# An antibody Fv against the phage T4 late transcription coactivator

The target was the late transcription coactivator of Enterobacteria phage T4.

Target sequence: MTQFSLNDIRPVDETGLSEKELSIKKEKDEIAKLLDRQENGFIIEKMVEEFGMSYLEATTAFLEENSIPETQFAKFIPSGIIEKIQSEAIDENLLRPSVVRCEKTNTLDFLL

Starting Fv: VH: QVQLVQSGAEVKKPGASVKVSCKGSGYSFSLSFIHWVRQAPGQRLEWIGEIFAWFGLTKYNQKFKGRVTLTVDISASTAYMELSSLRSEDTAVYYCARMRYSPTTWLLMIWGQGTLVTVSS VL: DVVMTQSPLSLPVTPGEPASISCRSSQSLVNSKGYNFLNWYLQKPGQSPQLLIYGVSNRSSGVPDRFSGSGSGTDFTLKISRVEAEDVGVYYCMQKTRRSITFGQGTKVEIK

Folding the sequences together gives this model.
């Protein structure tokens, strides 16, 4: 028989998870919330409405606040927001006329 | 922590050009709107323009159109402002500033330390 | 373009006394939710501007309670309830639209 067991003295919280396991779970839960593109779209729309931001400004603020790399844009940002960024760019004459007729994409390539 | 570090002071003759650099750290440079603002001695702060780093999209104060060019080098996390055809009236401290939008502050500007440009004969 | 007008342009004060700075915009700054894009900055000698007040009345982190902002629409006020020696410098109001940023002329606060 063992003289003692370290398992008996190891701290465990009420969920049975270690502190490291709880931290990993919290990160996974936060990432899952960010994958709700419709909700992200509503948050961005509120920024535009309440603070007079452009859709580009509001979207970049959302990405930065949530530590989302711009290369993963389509994963987190709904196409309706992308269409509004494109519409703003057309209205502000930021796009060449030939680019205005490009087919829809779920990217920001039309700003190149 | 977010920092904007500008290039050093410059002395130029009328008719020359100056290019001021602004290196950012501690944030996603590609998602940044970098603004340029100047302040001549005894004058108000004057907005020069902005650049969105990811695509190099610029907006300029109409006062400076034709003389100012804003650019970025994303791989170096650095923005540049070039002002040409310098006059004595262009003597000023030139600032870069990063506009940060957040749920708590919404229009926070983070400023570089400033770059003195002196234009004299 | 929005024109920002400050008064007074020079404000000599005695330490311990109140100070008040006015800022007027040529256009209303309020959005549909009542948010006004108006900030106050202090530029101390030899330094870059530092944020004091954002959104008319909100103190930035670390700004003492003696600073307060008020106003709506076109008329805005910064108040210092008891001026201290460290408060000397030039105070600017600032507005932002999607097209431009505009600063007031500045108000130089100095000790009598």
């Amino acid at each position: 028989m063992t003289q003692f067991s370290l398992n008996d003295i190891r701290p465990v919280d009420e969920t049975g998870l270690s502190e490291k396991e709880l931290s990993i779970k919290k990160e996974k839960d936060e990432i899952a919330k960010l994958l709700d593109r419709q909700e992200n779209g509503f948050i961005i729309e509120k920024m535009v409405e309440e603070f007079g931001m452009s859709y580009l400004e509001a979207t970049t603020a959302f990405l930065e606040e949530n530590s989302i790399p711009e290369t993963q844009f389509a994963k987190f940002i709904p196409s309706g927001i992308i269409e509004k960024i494109q519409s703003e760019a057309i209205d502000e004459n930021l796009l060449r006329p030939s680019v205005v007729r490009c087919e829809k994409t779920n990217t920001l390539d039309f700003l190149l | 922590q977010v920092q904007l570090v500008q290039s050093g002071a410059e002395v130029k003759k009328p008719g020359a050009s100056v290019k001021v650099s602004c290196k950012g750290s501690g944030y996603s440079f590609s998602l940044s709107f970098i603004h340029w603002v100047r302040q001549a001695p005894g004058q108000r702060l004057e907005w020069i323009g902005e650049i969105f780093a990811w695509f190099g999209l610029t907006k300029y104060n109409q006062k400076f159109k034709g003389r100012v060019t804003l650019t970025v080098d994303i791989s170096a996390s650095t923005a540049y402002m070039e002002l040409s055809s310098l006059r004595s009236e262009d003597t000023a401290v030139y600032y870069c500033a990063r506009m940060r939008y957040s749920p708590t502050t919404w229009l926070l500007m983070i400023w570089g330390q400033g770059t003195l440009v002196t234009v004299s004969s | 373009d929005v024109v920002m007008t400050q008064s007074p342009l020079s404000l000599p004060v005695t330490p311990g006394e109140p100070a008040s700075i006015s800022c007027r915009s040529s256009q209303s700054l309020v959005n549909s939710k009542g948010y006004n894009f108006l900030n106050w900055y202090l530029q101390k000698p030899g330094q870059s501007p530092q944020l004091l007040i954002y959104g008319v009345s909100n103190r930035s982190s670390g700004v003492p309670d003696r600073f307060s902002g008020s106003g709506s629409g076109t008329d805005f006020t910064l108040k210092i309830s008891r001026v201290e020696a460290e408060d000397v410098g030039v105070y600017y109001c600032m507005q932002k639209t999607r097209r431009s940023i505009t600063f007031g002329q500045g108000t130089k606060v100095e000790i009598k």

The site was largely helical, mixing hydrophobic residues (Phe51, Met53, Leu56, Leu63) with glutamates (Glu57, Glu64, Glu65, Glu70). Binder residues are marked VH or VL and numbered sequentially along each chain; unmarked residues are the target's. All structures and outcomes were computed, not measured. Each trial modified the template, the best design so far.

## Trial 1: VH leucine 31 to lysine, VH arginine 98 to histidine

This variant's predicted affinity sank below the template's. VH Leu31 had rested against Thr60, Leu63, Glu64 and Glu70, whereas lysine kept only Glu70. The histidine lost arginine's salt bridge to Glu64, and the pose shifted. Either loss could have been responsible.

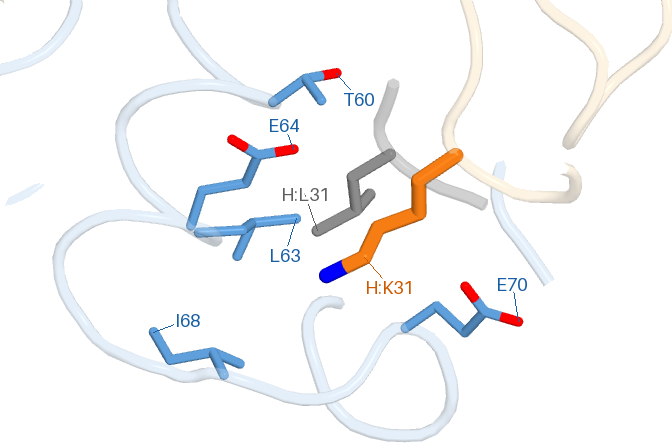
VH leucine 31 (gray) to lysine (orange), with target Thr60, Leu63, Glu64 and Glu70 in blue. Only one of the repeated predictions is pictured each time, with dashes for its possible hydrogen bonds; some don't hold up in repeat predictions, and the text doesn't count them.

## Trial 2: VH tyrosine 27 to asparagine, VH tryptophan 54 to arginine

In this variant, modelled binding was about as strong as in the template. VH Arg54 traded tryptophan's packing against Leu108 for salt bridges to Glu70 and Asp109, a gain possibly offset by nearby, like-charged Lys104. VH Tyr27 had only grazed Glu64.

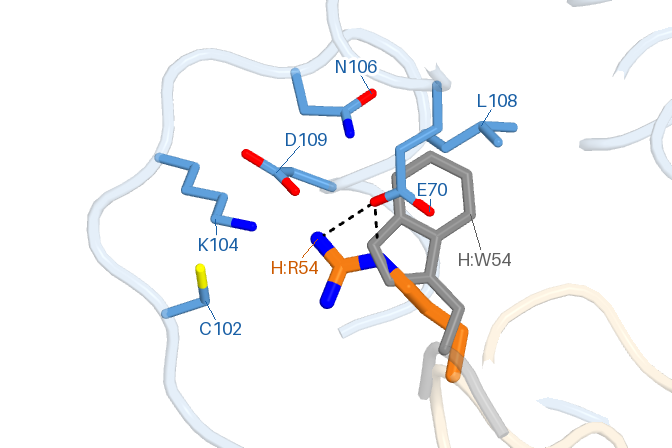
VH tryptophan 54 to arginine, with Glu70, Lys104, Leu108 and Asp109.

## Trial 3: VH tryptophan 106 to tyrosine, VL arginine 98 to lysine

The binder bearing both changes was predicted to stick about as well as the template. Tyrosine retained Phe51 and lysine retained the Glu88 salt bridge, although both lost Met53. Preserving ring and charge apparently sufficed.

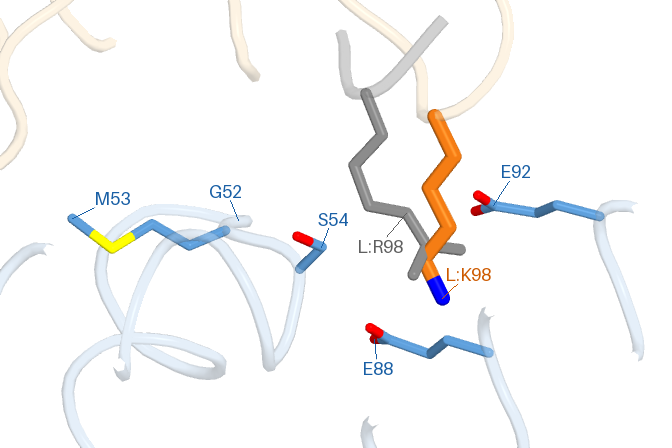
VL arginine 98 to lysine, with Met53, Ser54 and Glu88.

## Trial 4: VH leucine 31 to arginine, VH serine 102 to tyrosine, VL phenylalanine 37 to tryptophan

This variant's predicted engagement probably faded. VH Arg31 replaced leucine's packing with a Glu70 salt bridge and a hydrogen bond to the Ile68 backbone. VL Trp37 bonded to the Phe51 backbone, while VH Tyr102 found no steady partner. The new polar contacts may not have repaid the lost packing.

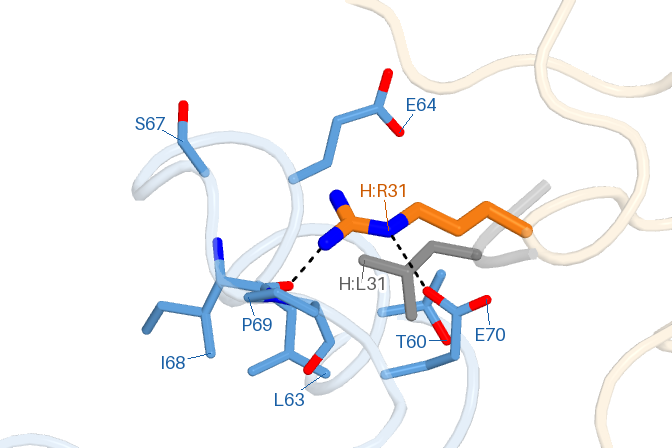
VH leucine 31 to arginine, with Leu63, Ile68 and Glu70.

## Trial 5: VH leucine 108 to threonine, VL lysine 33 to asparagine, VL phenylalanine 37 to tyrosine

In the model, this variant behaved much like the template. VL Asn33 exchanged lysine's Glu50 contact for Glu49 and the Val48 backbone. VL Tyr37 only brushed Phe51 and Gly52, and VH position 108 remained unengaged.

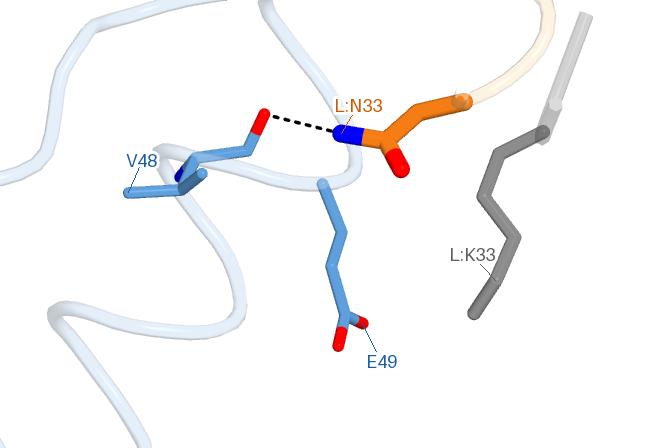
VL lysine 33 to asparagine, with Val48 and Glu49, the old binder overlaid on the new pose.

## Trial 6: VH phenylalanine 52 to asparagine, VL asparagine 31 to lysine

With these changes, the binder's predicted hold stayed about level. VH Asn52 hydrogen-bonded to Thr60 instead of packing against it and Leu56, and VL Lys31 lost the bond to the Glu50 backbone. New hydrogen bonds to Glu64 and Glu70 in the shifted pose may have compensated.

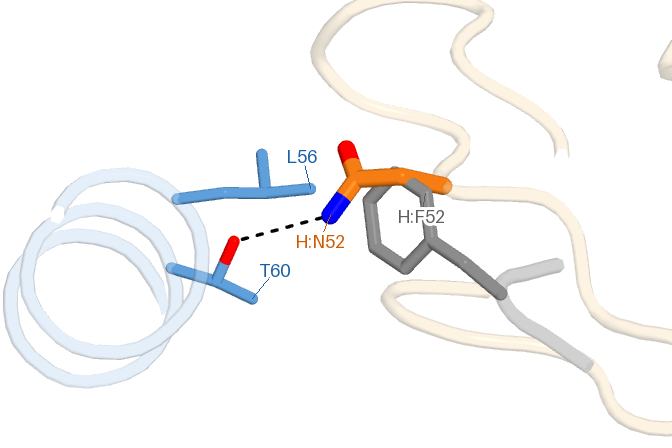
VH phenylalanine 52 to asparagine, with Leu56 and Thr60.

## Trial 7: VH tryptophan 54 to methionine, VL tyrosine 35 to tryptophan, VL phenylalanine 37 to methionine

Computed affinity fell below the template's. VH Met54 lost Leu108, and VL Met37 scarcely reached Phe51. VL Trp35 gained packing and a hydrogen bond at Glu50, seemingly too little to make up for two missing aromatic side chains.

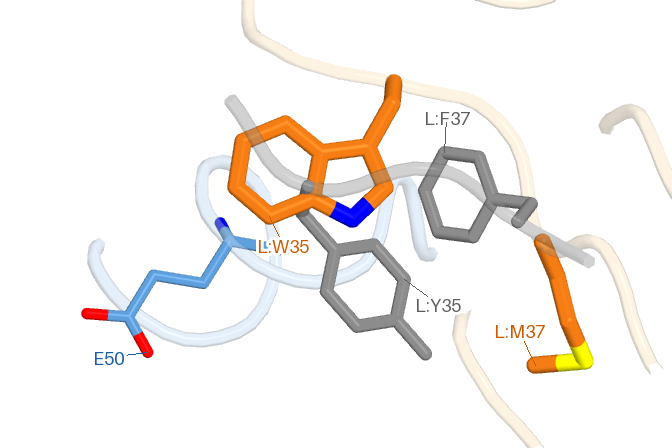
VL tyrosine 35 to tryptophan and phenylalanine 37 to methionine, with Glu50, the old binder overlaid on the new pose.

## Trial 8: VH serine 28 to asparagine, VH tyrosine 101 to phenylalanine, VL lysine 33 to serine

Predicted binding was slightly stronger, and this variant became the template. VH Asn28 hydrogen-bonded to Glu70, and VL Ser33 to the Glu49 backbone. VH Phe101 gave up tyrosine's bond to Glu57 but still lay against Met53 and Glu57. The new bonds may have outweighed that loss.

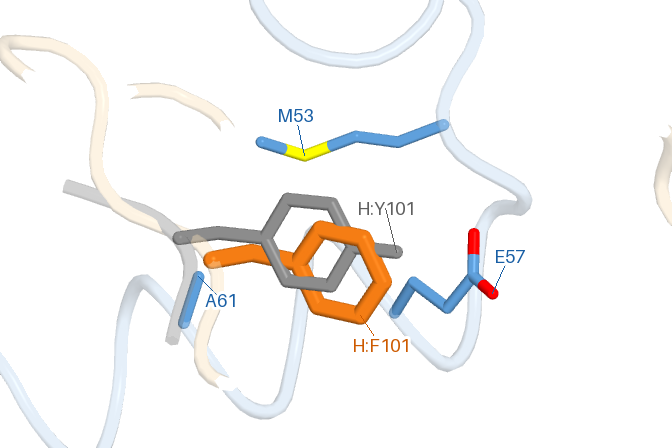
VH tyrosine 101 to phenylalanine, with Met53, Glu57 and Ala61.

## Trial 9: VH phenylalanine 55 to methionine, VH leucine 57 to isoleucine, VL serine 33 to proline

This binder was expected to stick about as well as the template. Both new VH side chains reached Leu56 and other hydrophobic residues. VL Pro33, unable to donate a hydrogen bond, lost Glu49, perhaps cancelling the gain.

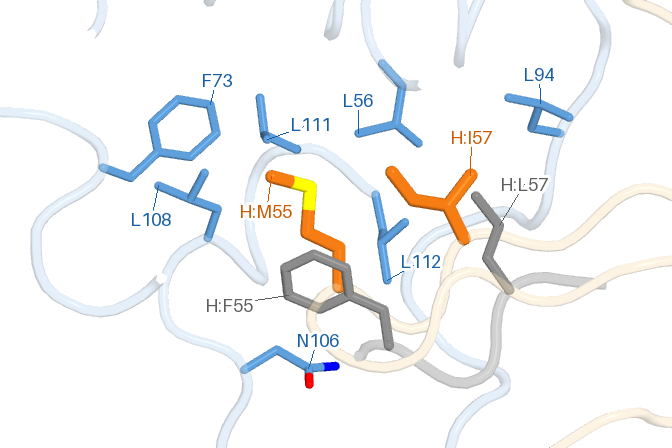
VH phenylalanine 55 to methionine and leucine 57 to isoleucine, with Leu56, Phe73 and Leu94.

## Trial 10: VH leucine 57 to glutamate, VH phenylalanine 101 to valine, VH serine 102 to asparagine

Modelled engagement faded sharply. VH Glu57 paired with Lys104 but left Leu94 and approached like-charged Glu92. VH Val101 lost the ring's contact with target Glu57, while VH Asn102 touched Glu65 without serine's hydrogen bond. Repulsion and lost packing plausibly both contributed.

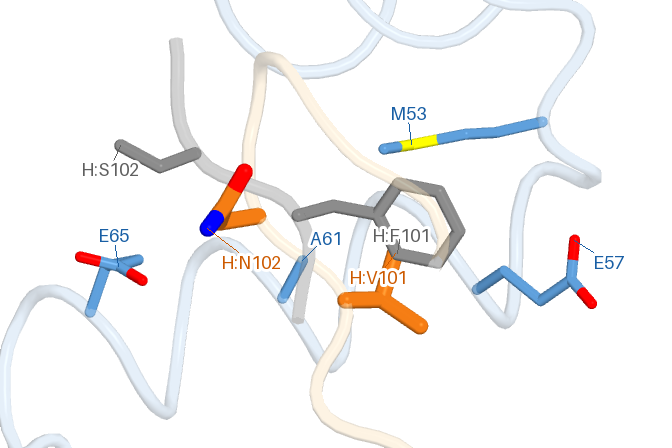
VH phenylalanine 101 to valine and serine 102 to asparagine, with target Met53, Glu57 and Glu65.

## Trial 11: VH proline 103 to methionine, VH threonine 105 to glycine

This variant behaved as an improved binder in the prediction and became the template. Proline had packed only against Glu65; VH Met103 also reached Met47, Ala61 and Phe62, and its backbone hydrogen-bonded to Glu65. The long, flexible side chain appeared to suit this hydrophobic patch. Glycine may have helped the loop settle, but neither change was tested alone.

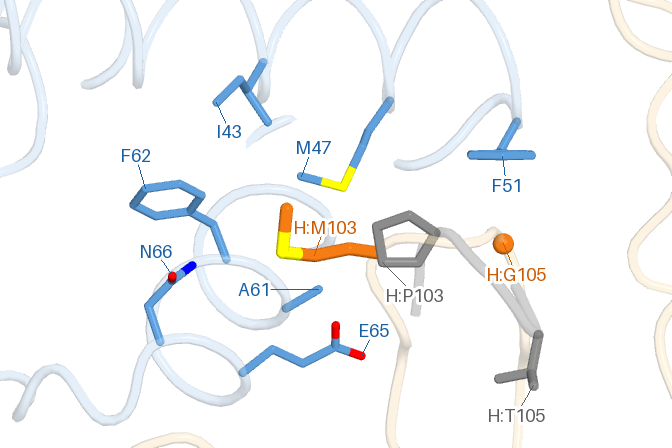
VH proline 103 to methionine and threonine 105 to glycine, with Met47, Ala61, Phe62 and Glu65.

## Trial 12: VH threonine 58 to leucine, VL phenylalanine 37 to asparagine

With this pair present, the computed hold hardly moved. VH Leu58 gained Pro97, while VL Asn37 surrendered only glancing contacts with Phe51 and Met53. Two VL hydrogen bonds lost nearby may have balanced the added packing.

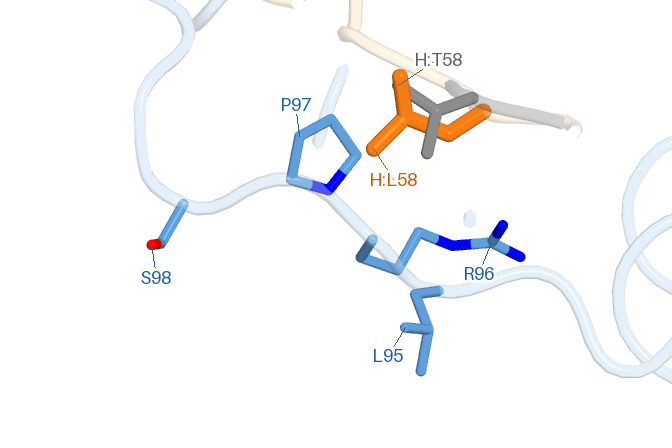
VH threonine 58 to leucine, with Arg96 and Pro97.

## Trial 13: VH phenylalanine 52 to tyrosine, VH leucine 108 to threonine, VL arginine 98 to leucine

Predicted affinity rose above the template's, and all three changes were carried forward. VH Tyr52 kept its ring against Leu56 and Thr60 and added a hydrogen bond to Thr60. VL Leu98 retained Ser54 but lost arginine's bonds to the Gly52 and Met53 backbones. VH Thr108 made no steady contact, and the contacts did not reveal which change mattered.

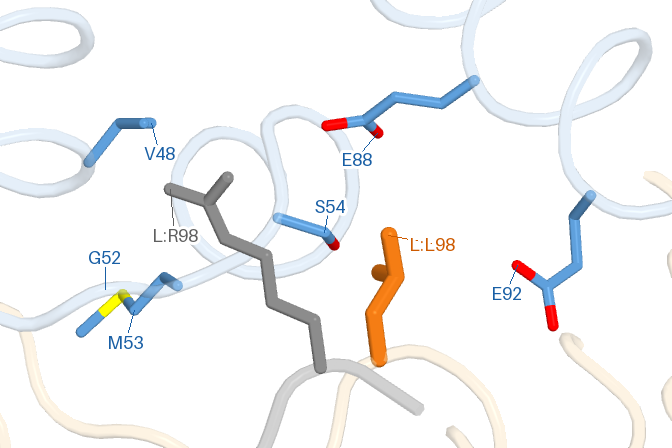
VL arginine 98 to leucine, with Gly52, Met53 and Ser54.

## Trial 14: VH tyrosine 52 to phenylalanine, VH phenylalanine 55 to tryptophan, VL serine 32 to asparagine

Here, modelled binding was about as strong as in the template. The Thr60 hydrogen bond disappeared, but VH Trp55 bonded to the Asp109 and Phe110 backbones, possibly an even trade. VL Asn32 had no steady partner.

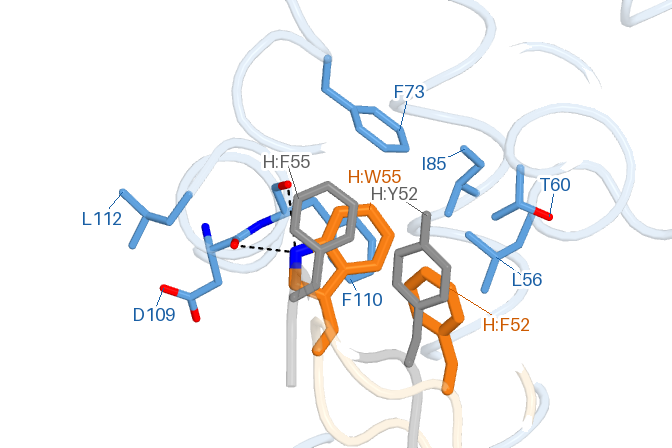
VH phenylalanine 55 to tryptophan and tyrosine 52 to phenylalanine, with Thr60, Asp109 and Phe110.

## Trial 15: VL lysine 96 to tyrosine, VL arginine 99 to glutamate

The binder bearing these changes was predicted to stick much as the template did. The Glu57 salt bridge vanished, but in a shifted pose the VL Tyr96 backbone bonded to target Arg96 and VL Glu99 met Leu94. That bridge therefore seemed replaceable.

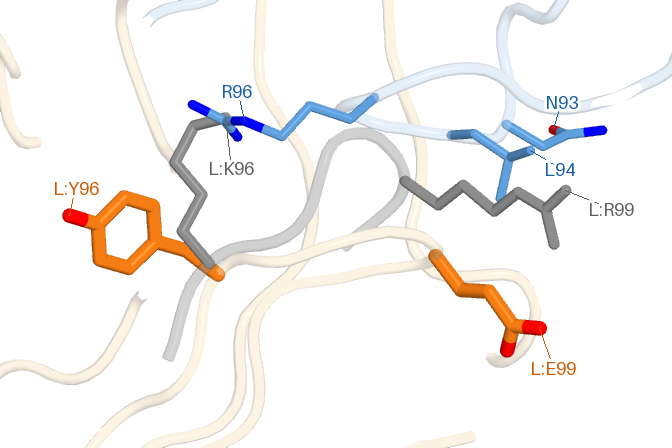
VL arginine 99 to glutamate and lysine 96 to tyrosine, with target Leu94 and Arg96, the old binder overlaid on the new pose.

## Trial 16: VH serine 30 to histidine, VL phenylalanine 37 to methionine

Predicted engagement remained about steady. Histidine reproduced serine's hydrogen bond and packing at Glu70, and methionine, like phenylalanine, only skimmed Phe51.

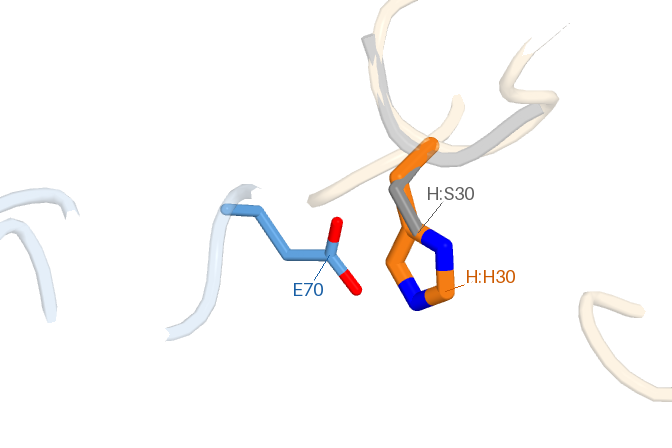
VH serine 30 to histidine, with Glu70.

## Trial 17: VH leucine 31 to glutamine, VH serine 102 to asparagine, VL serine 33 to histidine

This variant was modelled as roughly equivalent to the template. Unlike the earlier lysine and arginine, VH Gln31 kept Leu63, which may explain why it was tolerated; it also bonded to Glu70 and the Ile68 backbone. VH Asn102 stayed peripheral, and VL His33 exchanged Glu50 for Glu49.

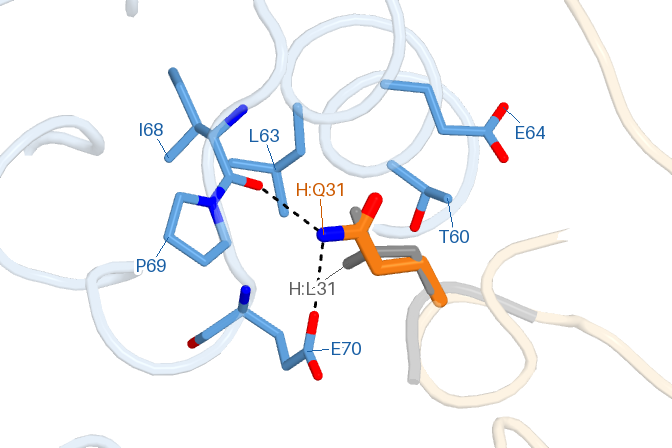
VH leucine 31 to glutamine, with Leu63, Ile68 and Glu70.

## Trial 18: VH phenylalanine 33 to histidine, VL tyrosine 35 to valine

With these changes, the predicted hold loosened. VH Phe33 had covered Leu56, Glu57 and Thr60, whereas the smaller, more polar histidine merely grazed Glu57. The pose moved, and VH Tyr52 left Thr60. VL Val35 still packed against Phe51, making the VH change the likelier cause.

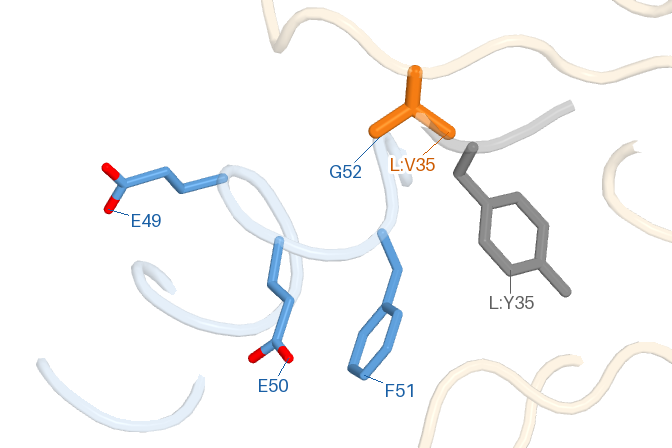
VL tyrosine 35 to valine, with Phe51 and Gly52.

## Trial 19: VH glycine 56 to valine, VH arginine 100 to lysine

Computed affinity stayed about level with the template's. VH Val56 reached Thr105 and VH Lys100 formed a salt bridge to Glu64. The contacts did not explain why these additions brought no gain.

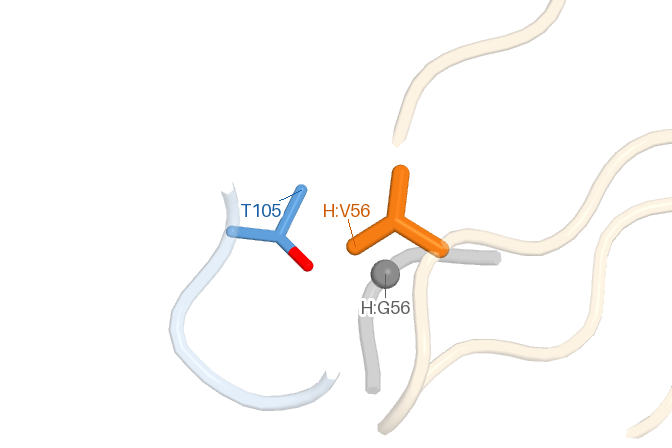
VH glycine 56 to valine, with target Thr105.

## The final design

The best design came from trial 13 and combined the changes of trials 8, 11 and 13. It was predicted to bind far better than the starting Fv, with a confidently modelled interface.

Final Fv: VH: QVQLVQSGAEVKKPGASVKVSCKGSGYNFSLSFIHWVRQAPGQRLEWIGEIYAWFGLTKYNQKFKGRVTLTVDISASTAYMELSSLRSEDTAVYYCARMRFSMTGWLTMIWGQGTLVTVSS VL: DVVMTQSPLSLPVTPGEPASISCRSSQSLVNSSGYNFLNWYLQKPGQSPQLLIYGVSNRSSGVPDRFSGSGSGTDFTLKISRVEAEDVGVYYCMQKTLRSITFGQGTKVEIK

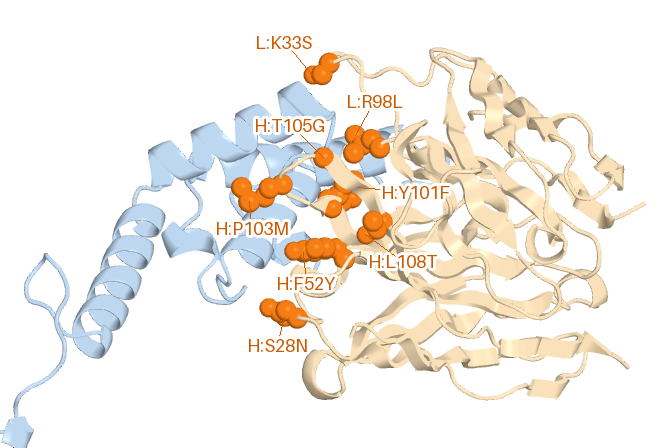
The final complex, target pale blue and binder pale orange, with side chains that differ from the start as orange spheres.

## What this target wants from a binder

The predictions favored aromatic rings at VH 33, 52 and 101 over Met53, Leu56, Glu57 and Thr60, although asparagine was tolerated at VH 52. They also favored a long hydrophobic side chain at VH 103 reaching Met47 and Phe62, with glycine at VH 105, an uncharged residue at VH 31 against Leu63, and hydrophobic residues at VH 55 and 57. Around this core, hydrogen-bond donors at VH 28 and 30 suited Glu70, and small polar residues at VL 31 and 33 met the backbone of Phe51 and Glu50.

Designs fared worse with a positive charge at VH 31, histidine at VH 33, glutamate at VH 57 alongside valine at VH 101, or methionines at both VH 54 and VL 37. Because changes came in groups, these attributions remained inferences. Despite the site's many glutamates, the predictions favored preserved hydrophobic packing, edged with hydrogen bonds, over additional salt bridges.